Editing a nanobody against an MmcQ/YjbR family protein

The target is an MmcQ/YjbR family DNA-binding protein from an unclassified Salinibacterium.

Target sequence: MLAPALETVLDDLPGAQPSYPFGPGTRVYKVGGRIFALCSDRGTSISLKCDPIESEGLRRAFPGITPGYHLNKQHWITVALDGNVPEDLVLELTASSYRLVFNALTRAQRAWVLANPHD

Starting nanobody, numbered sequentially along the chain: QVQLVESGGGSVQAGGSLRLSCAASGNIDSIKYFGWFRQAPGKEREGVAALYKLLDIPYYADSVKGRFTVSLDNAKNTVYLQMNSLKPEDTALYYCAAAKTKRGLFLGPGSGIDYWGQGTQVTVSA

The two are predicted to dock like this:
Amino acid sequence: MLAPALETVLDDLPGAQPSYPFGPGTRVYKVGGRIFALCSDRGTSISLKCDPIESEGLRRAFPGITPGYHLNKQHWITVALDGNVPEDLVLELTASSYRLVFNALTRAQRAWVLANPHD
Amino acid sequence: QVQLVESGGGSVQAGGSLRLSCAASGNIDSIKYFGWFRQAPGKEREGVAALYKLLDIPYYADSVKGRFTVSLDNAKNTVYLQMNSLKPEDTALYYCAAAKTKRGLFLGPGSGIDYWGQGTQVTVSA
């Protein structure tokens, strides 16, 4: 249900694997045991970690970007995948979310992820 | 086929800087990751830095984080490793690497790397 480019990026990020910890309705991507993306099962939205200041600007610029659904609204956004938010921006925001979560891991966790990129 | 040619190695005093270049040619579109590895005398080869090509996401070994920067010039198909604040323990043969998948590229011995350069020597004197 996700666009091919987005699914490819999510699958290519080191240590990123899909799972369904909340049941089949939400696909969750983690790195080092921490969530960086939540996708609706229909591929209609993706929730991503985002810097609060950057989030505010994005939400003002794009009606399709809203505060994170059922998440810390200061640090998470939900991006509608209906084509109104440009695909390049969706990919950039996905990479940015991964980066924020990966960089917050401990030194040992980062080393393990990079040694085991397909896990 | 992808060919990787490193340059920019040499000798420098501790605290100095060097920039390594890796010119990539051939079927570049098949490459998802570039990496830099190094091997010091008597030691195993280790990953130093890696770059996810599509989104320009860099990764670093802790020993070089804050001192080294990996980057890509897409127009020239050239990967750089800017090495600042060099230390004698950075002395090694440095290899450019490229991988079609995420497996084995990162901060281990490079078992999943698809293409290797021939290496360029970096020597840092006290």

All structures here are computed, and each edit's effect is inferred from how a model scores the predicted interface, not from measurement.

Q: Round 1 makes the edit L55I in the binder's CDR2. Can one isomer stand in for another?

A: L55I scores below the parent sequence. L55 rests against the target's helical residues V9 and A95, whereas the variant cannot be placed reliably. Isoleucine is just as hydrophobic but branches closer to the backbone, so shape may matter here.

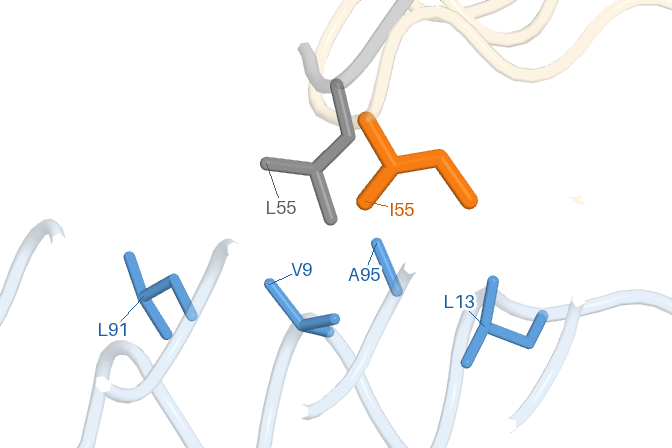
L55I overlaid on the earlier pose near target V9, L13, L91 and A95, with the old side chain gray, the new one orange and target residues blue. Only one of the repeated predictions is pictured each time, with dashes for its possible hydrogen bonds; some don't hold up in repeat predictions, and the text doesn't count them.

Q: What happens with L55N, a polar side chain of similar outline?

A: The edit is predicted to be deleterious. Leucine's contacts with V9 and A95 give way to an uncertain docking. An amide needs hydrogen-bond partners, which those nonpolar side chains cannot supply.

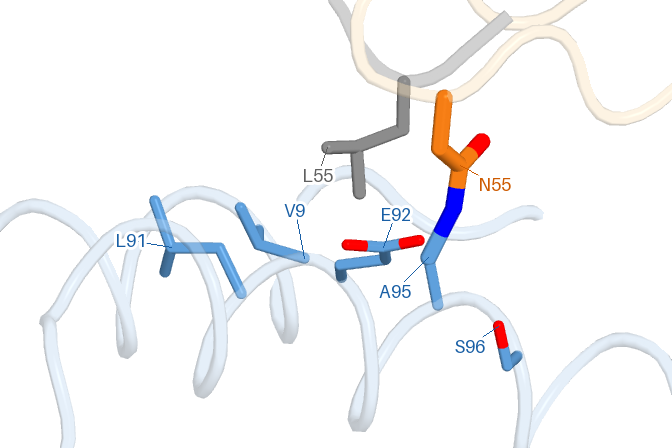
L55N with target V9, L91, E92, A95 and S96.

Q: Round 3 moves to CDR1. How does Y33R fare?

A: It is inferior by the score. The binder's Y33 hydrogen-bonds to the backbone of target D12 and lies against P14, while the arginine variant has no dependable pose. A flexible, charged chain is probably a poor substitute for a flat ring beside proline.

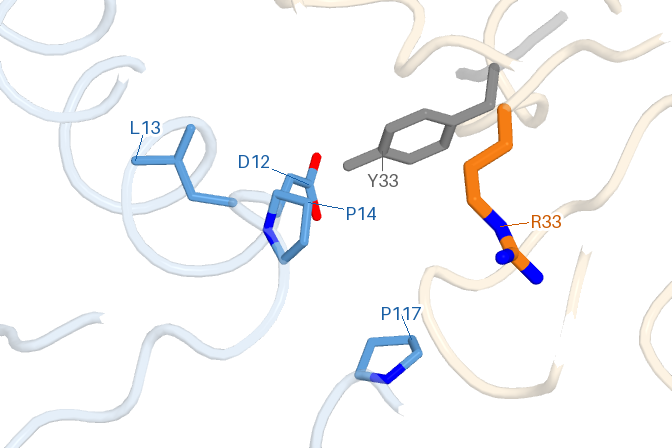
Y33R with target D12, L13, P14 and P117.

Q: Back in CDR2, what does the larger side chain of L55W do?

A: It scores below the parent sequence. The model again finds no convincing arrangement to replace leucine's fit against V9 and A95. With isoleucine, asparagine and tryptophan all inferior, this spot seems to want leucine's particular size and shape as well as its hydrophobicity.

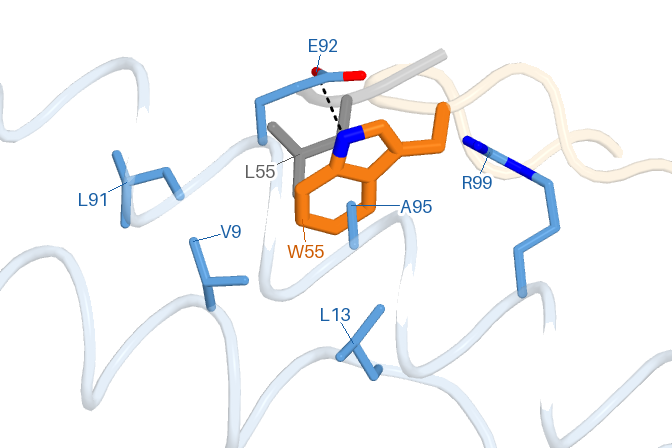
L55W with target V9, L13, L91, E92, A95 and R99.

Q: Round 5 pairs edits in CDR1 and CDR2. What comes of K32H/Y59D?

A: The pair is predicted to be deleterious, and the binder's placement becomes uncertain. In the parent sequence, K32 forms a salt bridge with target D12, and Y59 sits against P14, Y98, F102 and L114. Histidine is mostly uncharged, and aspartate would bring a charge to a hydrophobic patch. Either could be responsible.

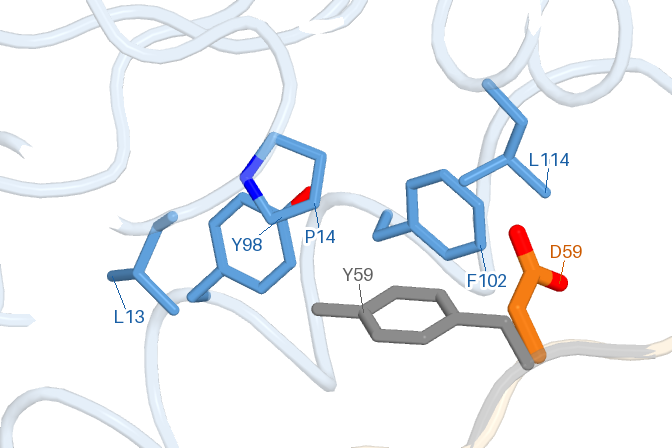
Y59D overlaid on the earlier pose near target P14, Y98, F102 and L114.

Q: And Y59F, which removes only a hydroxyl?

A: Y59F scores far above the parent sequence and is carried forward. The ring keeps the same partners, P14, Y98, F102 and L114, while the binder's L107 loses its contact with L114. These contacts do not explain the gain. One possibility is that the hydroxyl is costly to bury in such nonpolar surroundings.

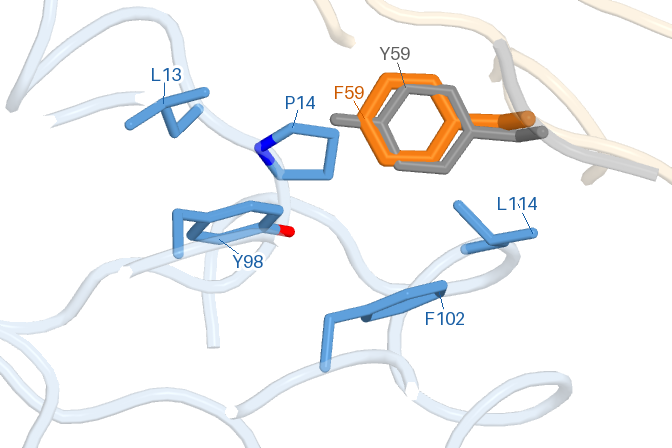
Y59F with target P14, Y98, F102 and L114.

Q: Round 7 restores that hydroxyl and exchanges a basic residue in CDR3. Where does F59Y/R103K land?

A: It lands below the parent sequence in score. The neighbors of position 59 are unchanged. R103 only grazes target P117, and K103 grazes P117 and D119. The result agrees with a preference for phenylalanine at 59, although this round cannot separate the edits.

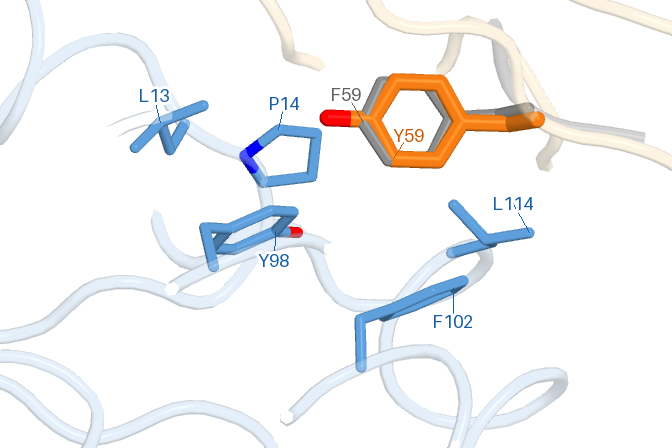
F59Y with target P14, Y98, F102 and L114.

Q: What follows from K102V, also in CDR3?

A: The variant is far inferior by the score. The binder's K102 hydrogen-bonds to the backbone of D11, L13 and P117 and lies along D12, L13 and P117. With valine, no trustworthy complex emerges. Lysine's long chain and amino group suit a site lined with backbone carbonyls, and a short hydrocarbon presumably cannot reach or satisfy them.

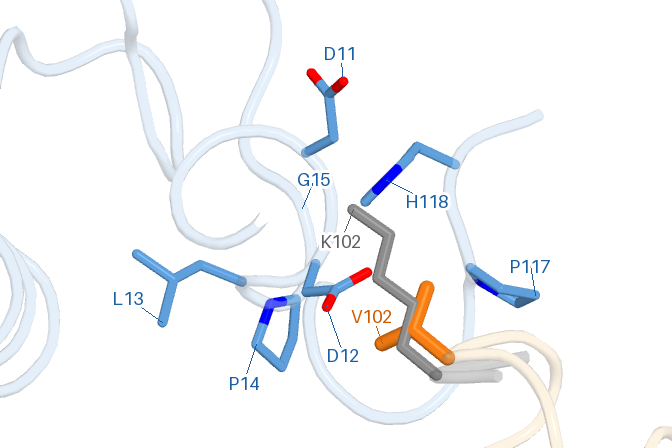
K102V with target D11, D12, L13, P117 and H118.

Q: Round 9 replaces a leucine in each of CDR2 and CDR3. What is the effect of L54R/L107N?

A: The pair is predicted to be beneficial, and both edits join the parent sequence. L54 only skims target V9, whereas R54 makes glancing contact with A5, T8, V9 and L91. L107 brushes A115, and N107 brushes L114 and A115. Polar residues may suit these lightly engaged positions, but such faint contacts explain little, and neither edit can be credited alone.

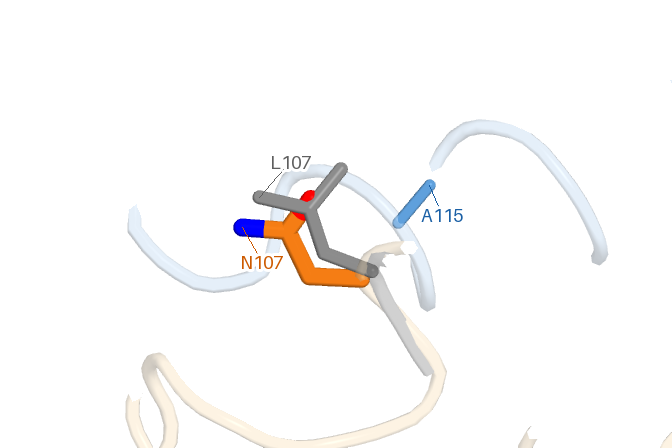
L107N with target A115.

Q: How about introducing leucines elsewhere, with F59L/R103L?

A: This scores far below the parent sequence, and the docking is unresolved. F59 had covered P14, Y98, F102 and L114, while R103 had only lightly touched P117 and H118. Losing the aromatic ring is the likelier cause, given its closer involvement, but the lost charge at 103 may also count.

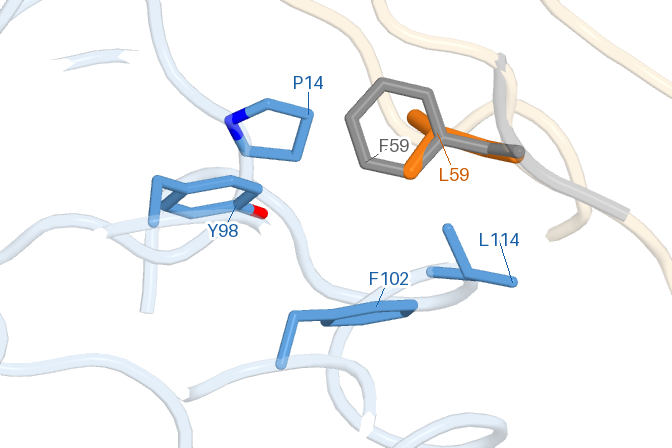
F59L with target P14, Y98, F102 and L114.

Q: Round 11 shrinks one aromatic residue and enlarges another. What does F59S/F106W give?

A: The combination is predicted to be strongly deleterious. In the parent sequence, the binder's F59 and F106 both press on target L114, but the variant yields no credible pose. Serine could leave the hydrophobic patch uncovered, and tryptophan could crowd it. Their shares of the loss are unknown.

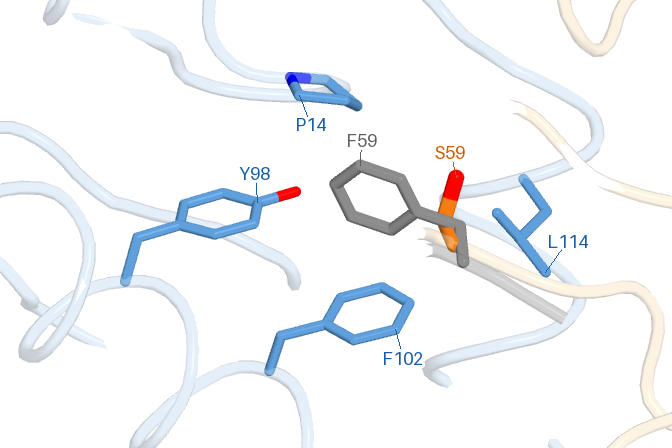
F59S with target P14, Y98, F102 and L114.

Q: What does I57M do in CDR2?

A: It is superior by the score and enters the parent sequence. I57 contacts target A95 and R99. M57 keeps A95, gives up R99 and reaches L13 and Y98, while the binder's R54 settles against A5. The flexible, unbranched methionine appears to extend further into the hydrophobic surface between the target's helix and loop.

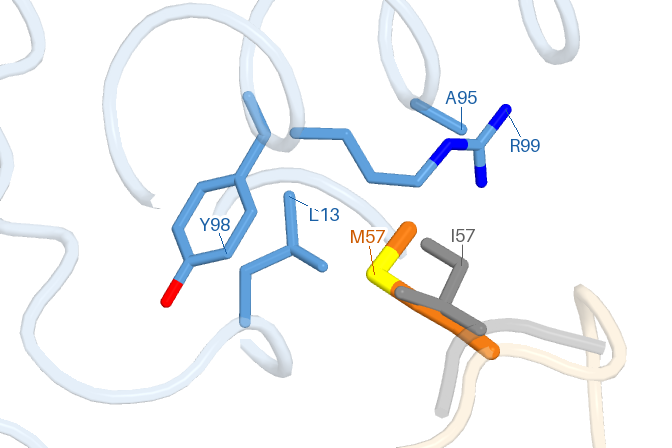
I57M with target L13, A95, Y98 and R99.

Q: Round 13 trims adjacent CDR3 residues. How does F106L/N107S compare?

A: It is inferior by the score. L106 still meets target L114, and S107 still meets A115, but the hydrogen bond that N107 now makes to the A115 backbone is gone. New contacts, from binder R103 to H118 and from binder L105 to P14, evidently do not compensate. The smaller side chains may hold this helix less snugly.

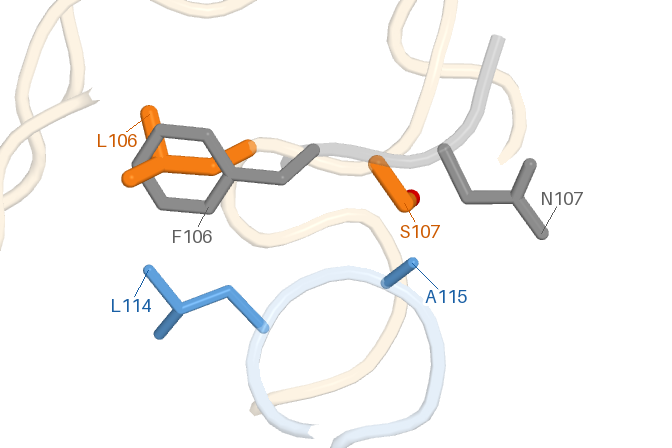
F106L/N107S with target L114 and A115.

Q: What happens when F59Y is made by itself in the current parent sequence?

A: It scores far below the parent sequence. The ring retains P14, Y98, F102 and L114, yet elsewhere the binder's Y52 loses L13, R54 loses A5, and N107 loses its hydrogen bond to A115. This isolates the hydroxyl and mirrors round 6. Accommodating it may shift the binder enough to loosen distant contacts.

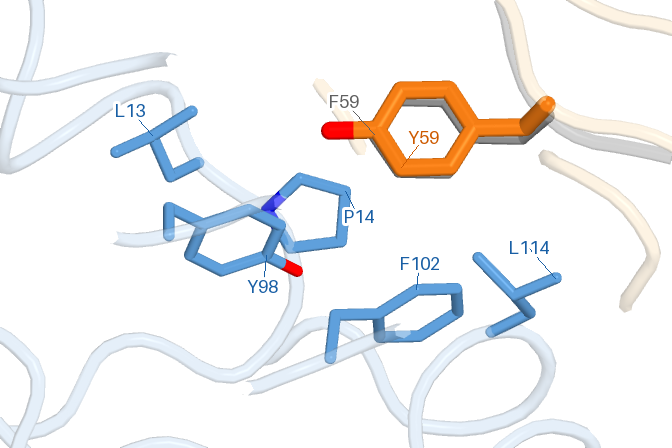
F59Y with target L13, P14, Y98, F102 and L114.

Q: And F106L by itself, with N107 left in place?

A: The edit is predicted to be strongly deleterious. Leucine touches target L114 as phenylalanine does, but the N107 hydrogen bond to the A115 backbone disappears. The ring may therefore help position its neighbor. Since the drop is milder in round 13, N107S need not be the cause of that earlier loss.

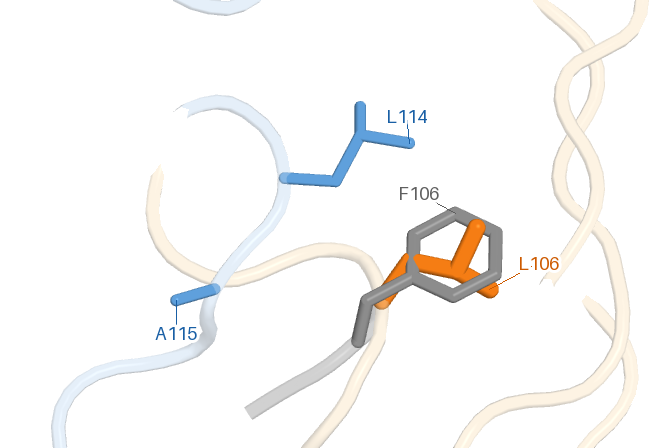
F106L with target L114 and A115.

Q: Round 16 returns to CDR2. What is the outcome of R54Y?

A: R54Y is far inferior by the score. R54 lies against target A5, whereas tyrosine finds no lasting contact. The binder's K102 gains packing against L13, but Y52 loses it, and N107 loses its bond to A115. Since leucine here also made little contact, arginine's reach and flexibility may be what suits this helix.

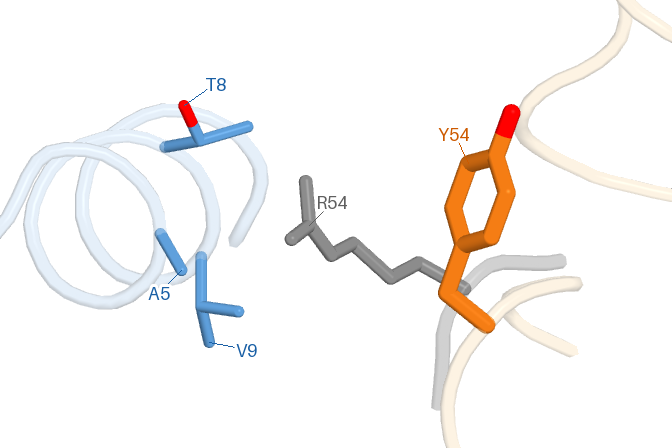
R54Y with target A5, T8 and V9.

The best design overall is the one from round 12, carrying L54R/I57M/Y59F/L107N. It scores far above the starting nanobody, and its interface is predicted with confidence.

Final sequence: QVQLVESGGGSVQAGGSLRLSCAASGNIDSIKYFGWFRQAPGKEREGVAALYKRLDMPFYADSVKGRFTVSLDNAKNTVYLQMNSLKPEDTALYYCAAAKTKRGLFNGPGSGIDYWGQGTQVTVSA

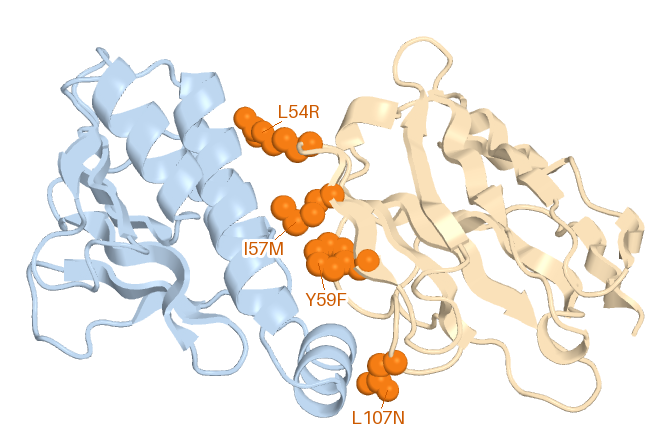
The whole final complex, with the target pale blue, the binder pale orange and the side chains that differ from the start as orange spheres.

What does this target want from a binder? The predictions favor a hydrophobic center with a closely specified fit. Binder position 59 prefers phenylalanine against P14, Y98, F102 and L114. Position 57 prefers a flexible methionine reaching L13, A95 and Y98, position 55 leucine against V9, and position 106 phenylalanine against L114.

Around that center, the predictions favor side chains that can hydrogen-bond or pair charges. The binder's K102 engages the backbone of D11, L13 and P117, and Y33 binds the D12 backbone while covering P14. Arginine at 54 reaches A5, and asparagine at 107 bonds to the A115 backbone, though these two were adopted together. The final model also has binder K32 and Y52 meeting target D12, binder R103 pairing with D119, and framework D62 pairing with target R107. None of those was edited alone, so their importance is less certain.

The predictions argue against a hydroxyl on the ring at 59, isoleucine, asparagine or tryptophan at 55, arginine at 33, tyrosine at 54, valine at 102 and leucine at 106. Aspartate, leucine and serine at 59 also look unpromising, though each was tried only alongside another edit. Even a conservative edit that keeps its own contacts can lower the score, so the predictions favor side chains that preserve the fit of the whole interface.